Tuning a nanobody against putrescine--pyruvate aminotransferase

The target is putrescine--pyruvate aminotransferase from Pseudomonadota, and the sequence used here may be just one domain of the enzyme. The site is a mostly helical surface that brings together residues from near both ends of that sequence.

Target sequence: MKNDTGPYFQALMRETFAHHPIVGEVHGHGLVASLQLAEAPAERRRFANGGDVGTICRDFCFTGNLIMRATGDRMLLSPPLVISRQEIDELVSKAKKAVDATAQQLGIS

Starting nanobody: QLQLVESGGGLVQAGGSMRLSCAASRNDGIVSMGWHRQAPGKQRELVAKIVSPMPTYADSVKGRFTISRDNTKNTVYLQMNSLKVEDTAVYYCAALWAGPEDRYWGQGTQVTVSS

Here is the predicted structure of the unmutated complex.
């Protein structure tokens, strides 16, 4: 069995948030990833008053039993170094739900 | 190397239903599976995909098509209801595999909706 959860996590994050209406960038390496939240991703336009949207998203993460730290409107996700593929699936699904809820609260989806 | 085996497809009257299946030869490393379609003279477009376990649909098929995945068989299904003539296309199974991060395609199956 392969222990390549880092590449799996990175591919899953990128595929999950591809073309998401409030995600402008997905970056990361290994088991660390970030999501740059944006008002108009195709135009590379970030939200005004940086940090407000990140705080909203962080709060949805918390109620969904997920911790993503927010630095401005950039969300940071850092799973444990010992994590299964199934646990990565669950974690990324929770992140997607929080970002979707954020978009819905802002009236963007 | 990942292989995708499609089944289903064929001729159906408008308003009818059809179910497509796609089985992957491996169950490790698959990040997403789904369906794209290409009508004559058009570019290939996404129809639906599952990115563990979240489905995403093209606007043109929302409410009519349902994608599902059987994790025990590493198979994805596309249930197509209320079919319209404009759904006529070659439907391709697609999968994203995390290793070399390649997207893999099946050979396609023709779906023809007659009025």
């Amino acid at each position: 069995m392969k222990n390549d959860t880092g590449p799996y996590f990175q591919a899953l994050m990128r595929e999950t948030f591809a073309h998401h209406p409030i995600v402008g960038e997905v970056h990361g390496h290994g088991l660390v990833a970030s999501l740059q939240l944006a008002e108009a991703p195709a135009e590379r336009r970030r939200f005004a008053n940086g940090g407000d949207v990140g705080t909203i998203c962080r709060d949805f993460c918390f109620t969904g039993n997920l911790i993503m730290r927010a630095t401005g409107d950039r969300m940071l996700l850092s799973p444990p170094l010992v994590i299964s593929r199934q646990e990565i699936d669950e974690l990324v699904s929770k992140a997607k739900k929080a970002v979707d809820a954020t978009a819905q609260q802002l009236g963007i989806s | 190397q990942l292989q995708l085996v499609e089944s289903g497809g064929g001729l159906v009257q408008a308003g009818g239903s059809m179910r497509l299946s796609c089985a992957a030869s491996r169950n490790d490393g698959i990040v997403s599976m789904g369906w794209h379609r290409q009508a004559p003279g058009k570019q290939r477009e996404l129809v639906a995909k599952i990115v563990s376990p979240m489905p995403t649909y093209a606007d043109s098929v929302k409410g009519r098509f349902t994608i599902s995945r059987d994790n025990t068989k590493n198979t994805v299904y596309l249930q197509m209801n209320s079919l319209k003539v404009e759904d006529t296309a070659v439907y391709y199974c697609a999968a994203l595999w995390a290793g070399p991060e390649d997207r893999y395609w099946g050979q396609g199956t023709q779906v023809t909706v007659s009025s």

All structures and outcomes here are computed, not measured, and come from judging the interface of each predicted complex. Each mutant is made from and compared with the current lead, which is initially the starting nanobody. Numbering runs sequentially along each chain, without an antibody scheme, and residues belong to the nanobody unless marked as the target's.

1. Q: What happens with D28E in CDR1 and V51W in CDR2? A: The mutant scores far below the starting design and is dropped. V51 rests against target E15 and T16, while D28 only grazes target R85. The mutant has no reliable placement, but a plausible cause is that tryptophan is too bulky for the valine's space.

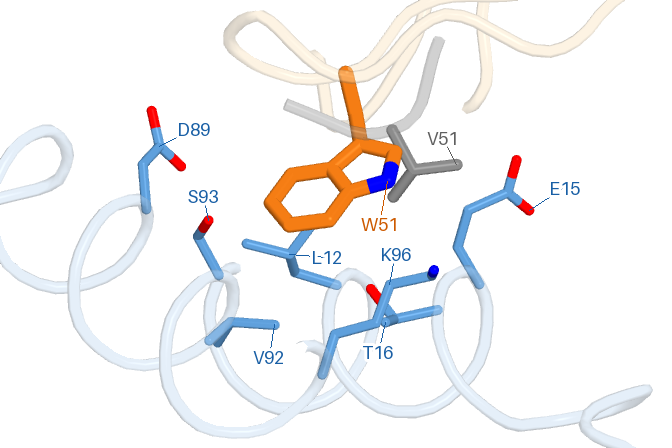
V51W among target residues including E15 and T16, with the old side chain gray, the new one orange and the target's residues blue. The close-ups each come from a single predicted structure, whose polar contacts are dashed; some don't hold up in repeat predictions, and the text doesn't count them.

2. Q: How do V31T and S32G fare together in CDR1? A: They underperform in silico, and neither is kept. V31 sits against target Y8, A11, L12 and E15, and S32 hydrogen-bonds to that glutamate. The mutant's position is uncertain, though adding polarity to a largely hydrophobic contact and removing the serine hydroxyl could each cost something.

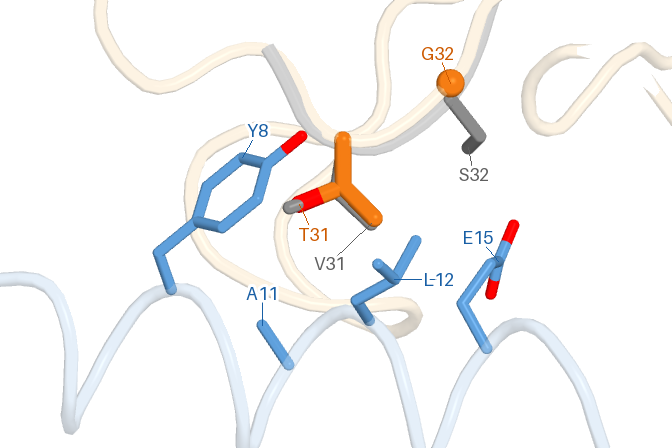
V31T and S32G laid onto the earlier design's pose, beside target Y8, A11, L12 and E15.

3. Q: What about P100G and R103P in CDR3? A: This pair scores below the current lead and is set aside. P100 has no consistent partner, whereas R103 forms a salt bridge with target E15. Proline cannot supply that charge and both mutations may reshape the loop, but there is no dependable model of the complex to confirm either idea.

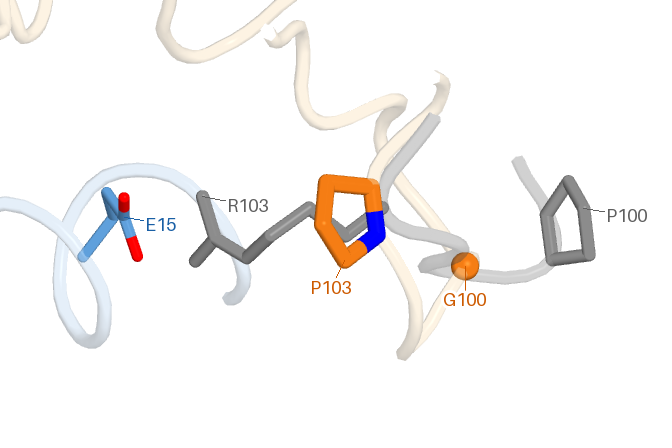
R103P and P100G, shown with target E15.

4. Q: What is the effect of S52G in CDR2 with E101L in CDR3? A: The mutant outperforms the current lead in silico and replaces it. S52 gives up a hydrogen bond to target D89, leaving a glycine that just brushes target Y8, L12 and D89. Neighboring P53 now settles against target D89, and L101 reaches target A11, where the glutamate had no steady contact. Glycine may allow a closer fit, although the two contributions cannot be separated.

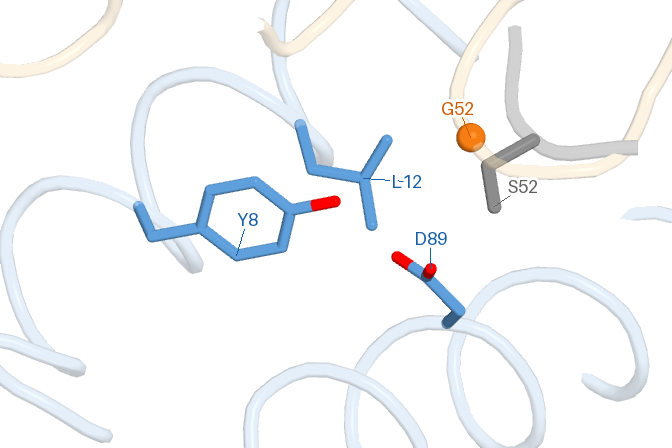
S52G near target Y8, L12 and D89.

5. Q: Where does the combination of D28K and R103L land? A: It lands far below the current lead, with no trustworthy binding arrangement. Leucine cannot preserve the salt bridge from R103 to target E15, and lysine would put a positive charge near target R85. Either could contribute, and both are discarded.

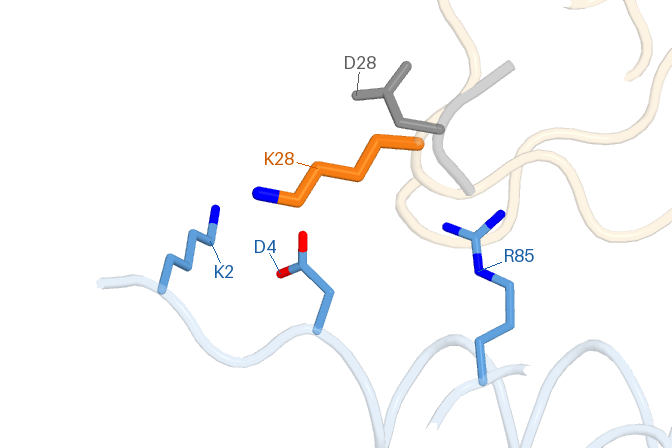
D28K with target K2, D4 and R85.

6. Q: What comes of pairing V31T with P53W in CDR2? A: The pair underperforms in silico, so the current lead stands. T31 still meets target Y8, A11 and L12 but loses target E15. W53 extends the proline's contact with target D89 to target Q86 and E90, and M54 picks up target V92. Broader contact is not enough here, and both V31T mutants scoring lower hints that position 31 prefers a nonpolar group.

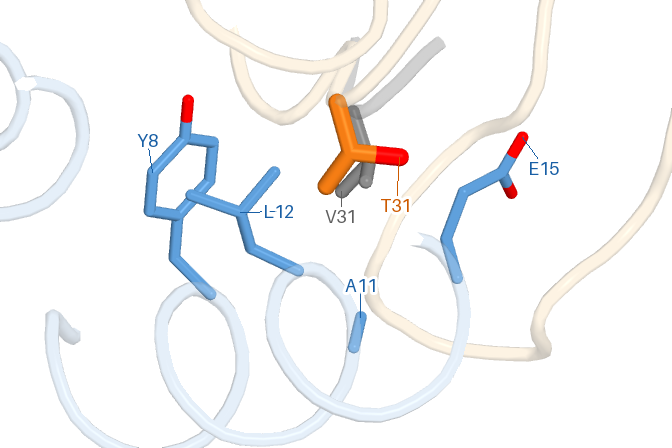
V31T beside target Y8, A11, L12 and E15.

7. Q: How does CDR2 respond to P53I and M54F? A: The mutant scores about level with the current lead and is not adopted. I53 keeps target D89 and adds target S93, while F54 keeps target K96 but loses the methionine's contact with that serine. A gain and a loss may cancel, or neither mutation may matter much here.

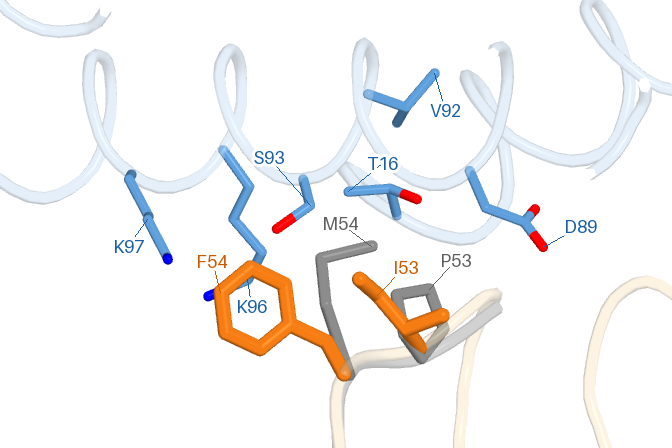
M54F and P53I with target residues including D89, S93 and K96.

8. Q: What follows from V51A and G52I? A: The mutant scores far below the current lead and is rejected. It cannot be placed with confidence, so any explanation is an inference. Alanine would cover less of target E15 and T16 than valine does, and branched isoleucine may crowd the spot where glycine approaches target Y8, L12 and D89.

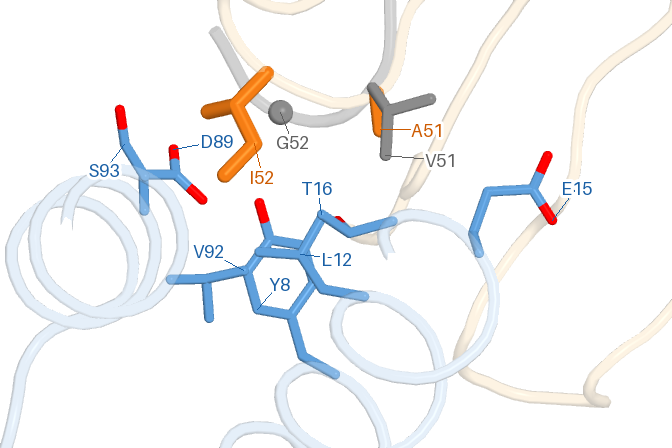
G52I and V51A with target residues including Y8, L12, E15, T16 and D89.

9. Q: What does D28E do alone? A: It makes essentially no difference, and D28 stays. Either acid only skims target R85, although V51 loses target T16 and A98 loses target Y8. This points to V51W as the likely cause of the large drop in the first mutant.

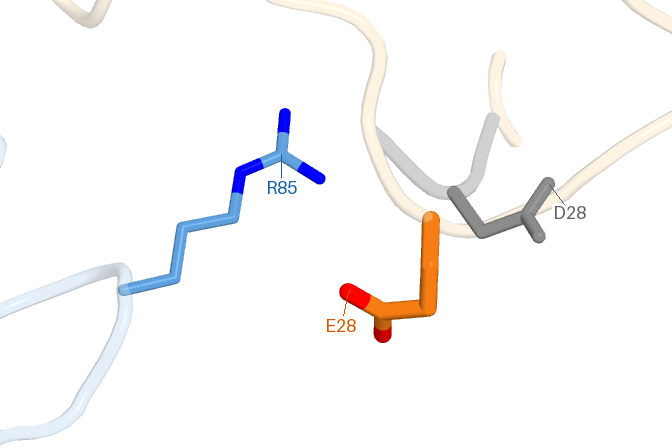
D28E near target R85.

10. Q: How do G29L in CDR1 and P53K perform? A: Together they score above the current lead, and both carry forward. Glycine hardly reaches target Y8 and R85, whereas L29 lies against target D4 and Y8. K53 retains target D89, adds target S93 and forms a salt bridge with target E90. These gains seem to outweigh the lost contact between A98 and target Y8, but neither mutation can take sole credit.

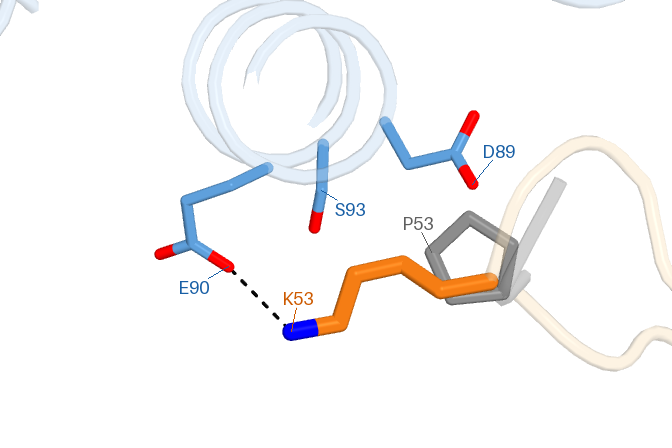
P53K beside target D89, E90 and S93.

11. Q: What does I30V change in CDR1? A: The result is roughly a tie, so I30 remains. Isoleucine lightly touches target Y8 and R85, and valine only the tyrosine. A side chain this peripheral can apparently spare a methyl group.

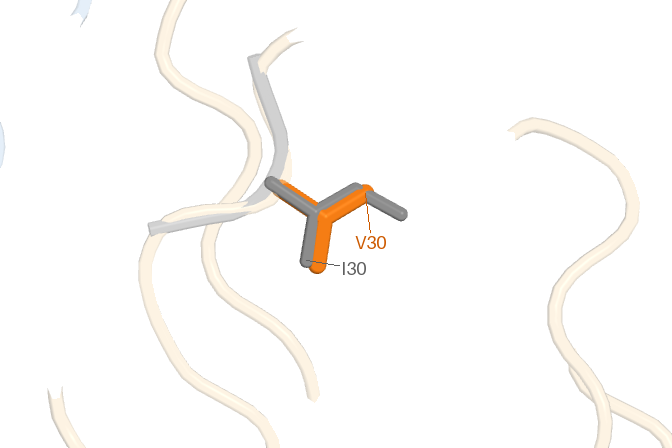
I30V, with no target residue close enough to be drawn.

12. Q: How does G52Q fare by itself? A: It underperforms by a wide margin in silico, and glycine is retained. Glutamine presses against target D89 and hydrogen-bonds to it, but the nanobody shifts. L29 comes away from target D4 and Y8, and K53 from target D89. The added bulk appears to buy a local bond at the expense of the overall fit.

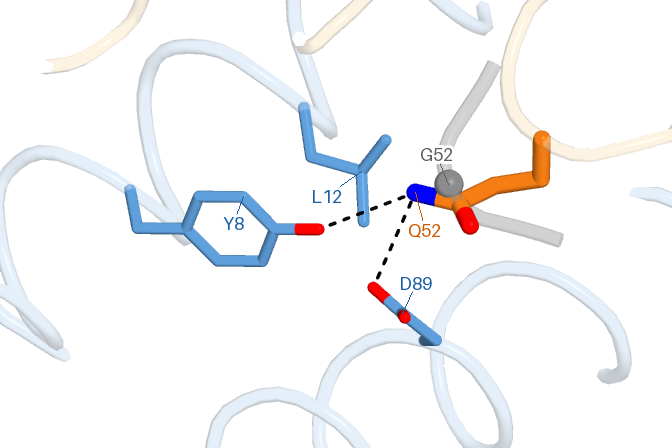
G52Q with target Y8, L12 and D89.

13. Q: What is the outcome of K53I? A: This mutant scores above the current lead and takes its place. The salt bridge to target E90 disappears, and isoleucine instead lies across target D89, E90 and S93. Even acidic side chains have carbon atoms to rest against, and a compact hydrophobic group may suit this helix better than a flexible charge that must shed water.

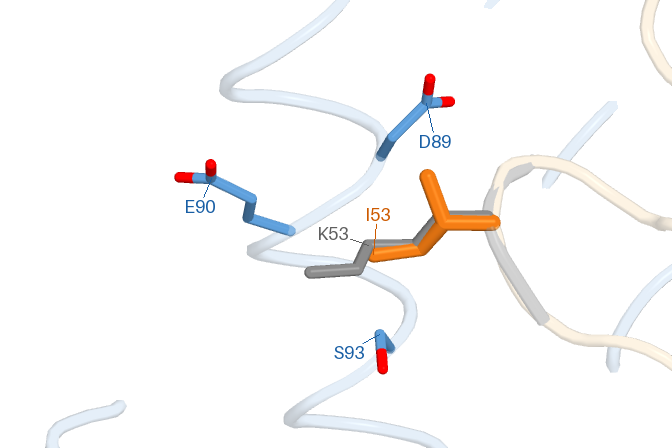
K53I beside target D89, E90 and S93.

14. Q: What happens when L29M is combined with L101E? A: The combination outperforms in silico and becomes the current lead. M29 meets target D4 and Y8, as leucine does. E101 keeps the contact with target A11 and adds a salt bridge to target R14. That bridge is an attractive explanation, but methionine's flexibility may also help. The same glutamate has no stable partner in the starting design, so its role seems to depend on the surrounding interface.

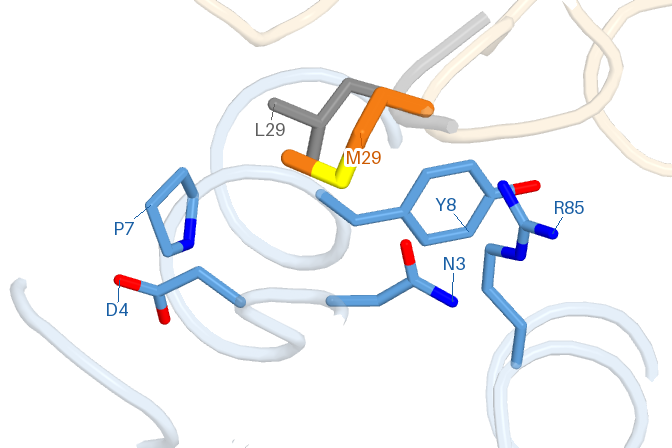
L29M with target residues including D4, P7 and Y8.

15. Q: What about N27M and S32Y in CDR1? A: The mutant scores below the current lead and goes no further. M27 loses the asparagine's faint contact with target R85, and Y32, like the serine in this design, only grazes target E15. Elsewhere, K49 loses its salt bridge to target E15 and V51 loses target T16, suggesting that the large ring disturbs its neighbors.

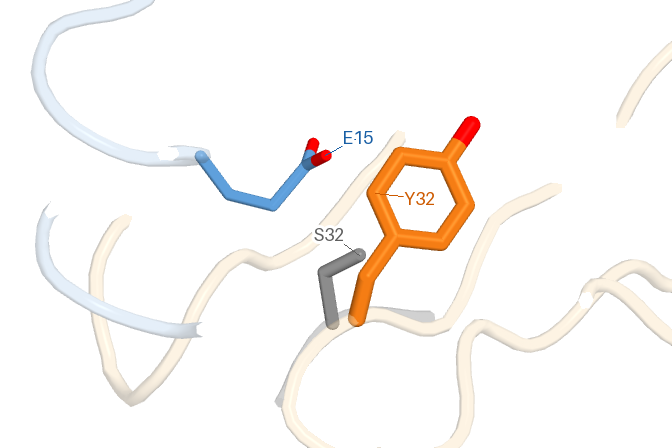
S32Y near target E15.

16. Q: How does G52K do alongside L96I in CDR3? A: The pair scores far below the current lead and is dropped. I96 touches target E15 just as leucine does. Unlike the barely engaged glycine, K52 hydrogen-bonds to target Y8, leans on target L12 and forms a salt bridge with target D89. Hydrogen bonds also appear from D28 to target R85 and from S32 to target E15. However, M29 loses target Y8, V51 loses target T16 and I53 loses target D89, so bulk at position 52 again seems to disrupt the fit.

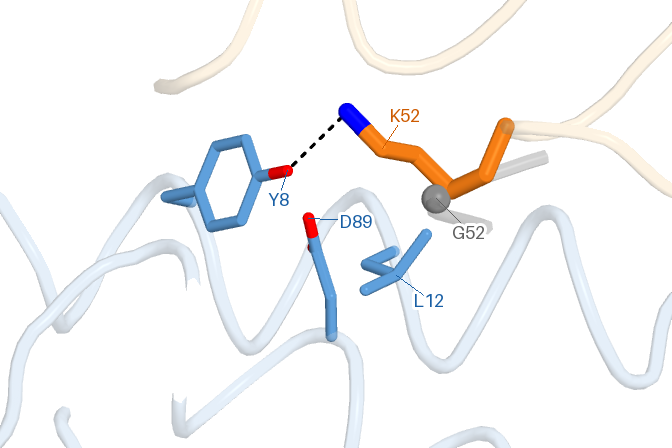
G52K among target Y8, L12 and D89.

17. Q: What does I30V do in the present background? A: It scores on a par with the current lead, which is unchanged. In place of isoleucine's slight contact with target Y8, V30 has a backbone hydrogen bond to target R85. Framework residue R69 also comes near that arginine, and repulsion between the two may offset the bond.

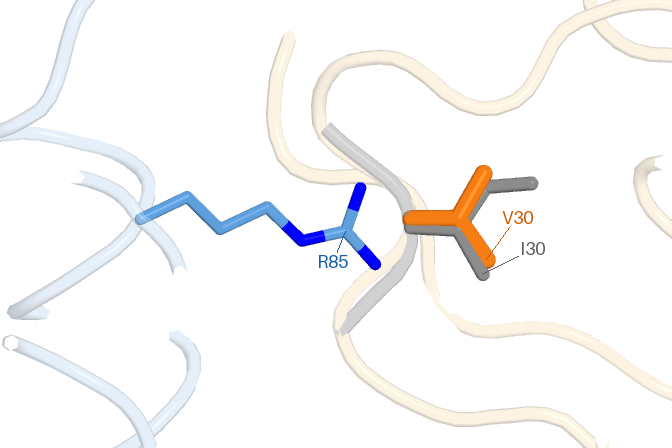
I30V shown with target R85.

18. Q: What is the effect of M29Y? A: It underperforms in silico, so methionine stays. Tyrosine keeps target Y8 but trades target D4 for target N3 and R85. In CDR3, E101 loses both target A11 and its salt bridge to target R14, which suggests that accommodating the ring has consequences across the interface.

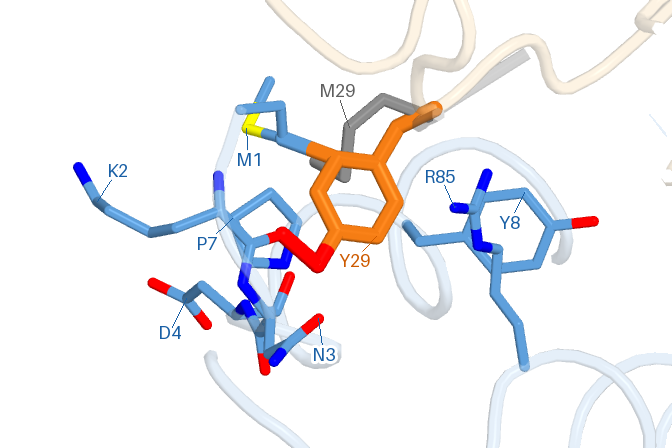
M29Y with target residues including N3, D4, Y8 and R85.

19. Q: What comes of I30H with V51P? A: This mutant scores far below the current lead, and neither mutation is kept. No reliable complex emerges. I30 scarcely reaches target Y8, while V51 rests on target E15 and T16, making the backbone-constraining proline the likelier cause, though histidine may share the blame.

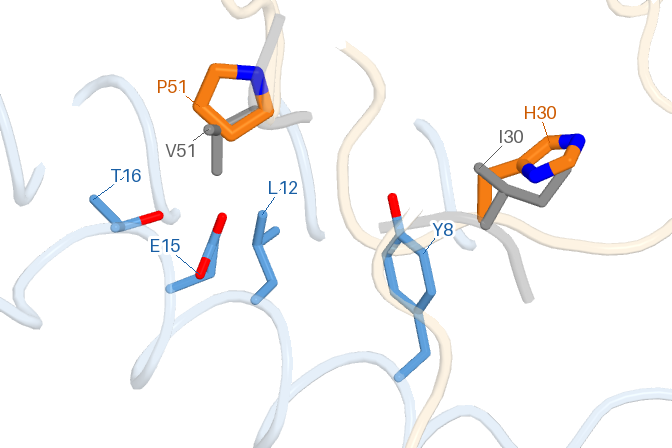
V51P and I30H laid onto the earlier design's pose, with target Y8, L12, E15 and T16.

The best design overall is mutant 14, which scores far above the start and has a confidently predicted interface. Its net mutations are G29M, S52G and P53I, since position 101 returns to glutamate.

Final nanobody: QLQLVESGGGLVQAGGSMRLSCAASRNDMIVSMGWHRQAPGKQRELVAKIVGIMPTYADSVKGRFTISRDNTKNTVYLQMNSLKVEDTAVYYCAALWAGPEDRYWGQGTQVTVSS

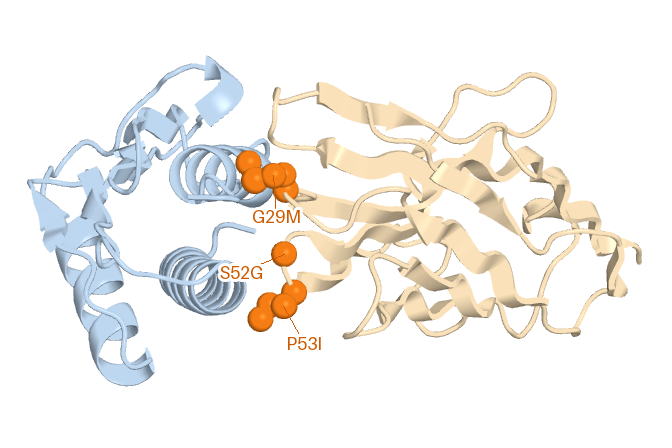
The final complex, with the target pale blue, the nanobody pale orange and the side chains that differ from the start as orange spheres.

For this target, the predictions favor moderately sized hydrophobic side chains spread over both helical stretches. M29 covers target D4 and Y8, V31 covers target Y8, A11 and L12, and V51 covers target E15 and T16. I53 lies on target D89, E90 and S93, where it is preferred to lysine, and M54 spans target T16, V92, S93 and K96.

They also favor complementary charges around that surface. Positive K49 and R103 pair with target E15, which L96 also touches, and negative E101 pairs with target R14. Position 52 does best as glycine, while positions 28 and 30 tolerate conservative swaps.

The models argue against large side chains at position 52, even when they add polar bonds, and against tyrosine at position 29. With less certainty, because these mutations come in pairs, they also disfavor tryptophan, alanine or proline at 51, threonine at 31, glycine or tyrosine at 32, and removal of the charge at 103.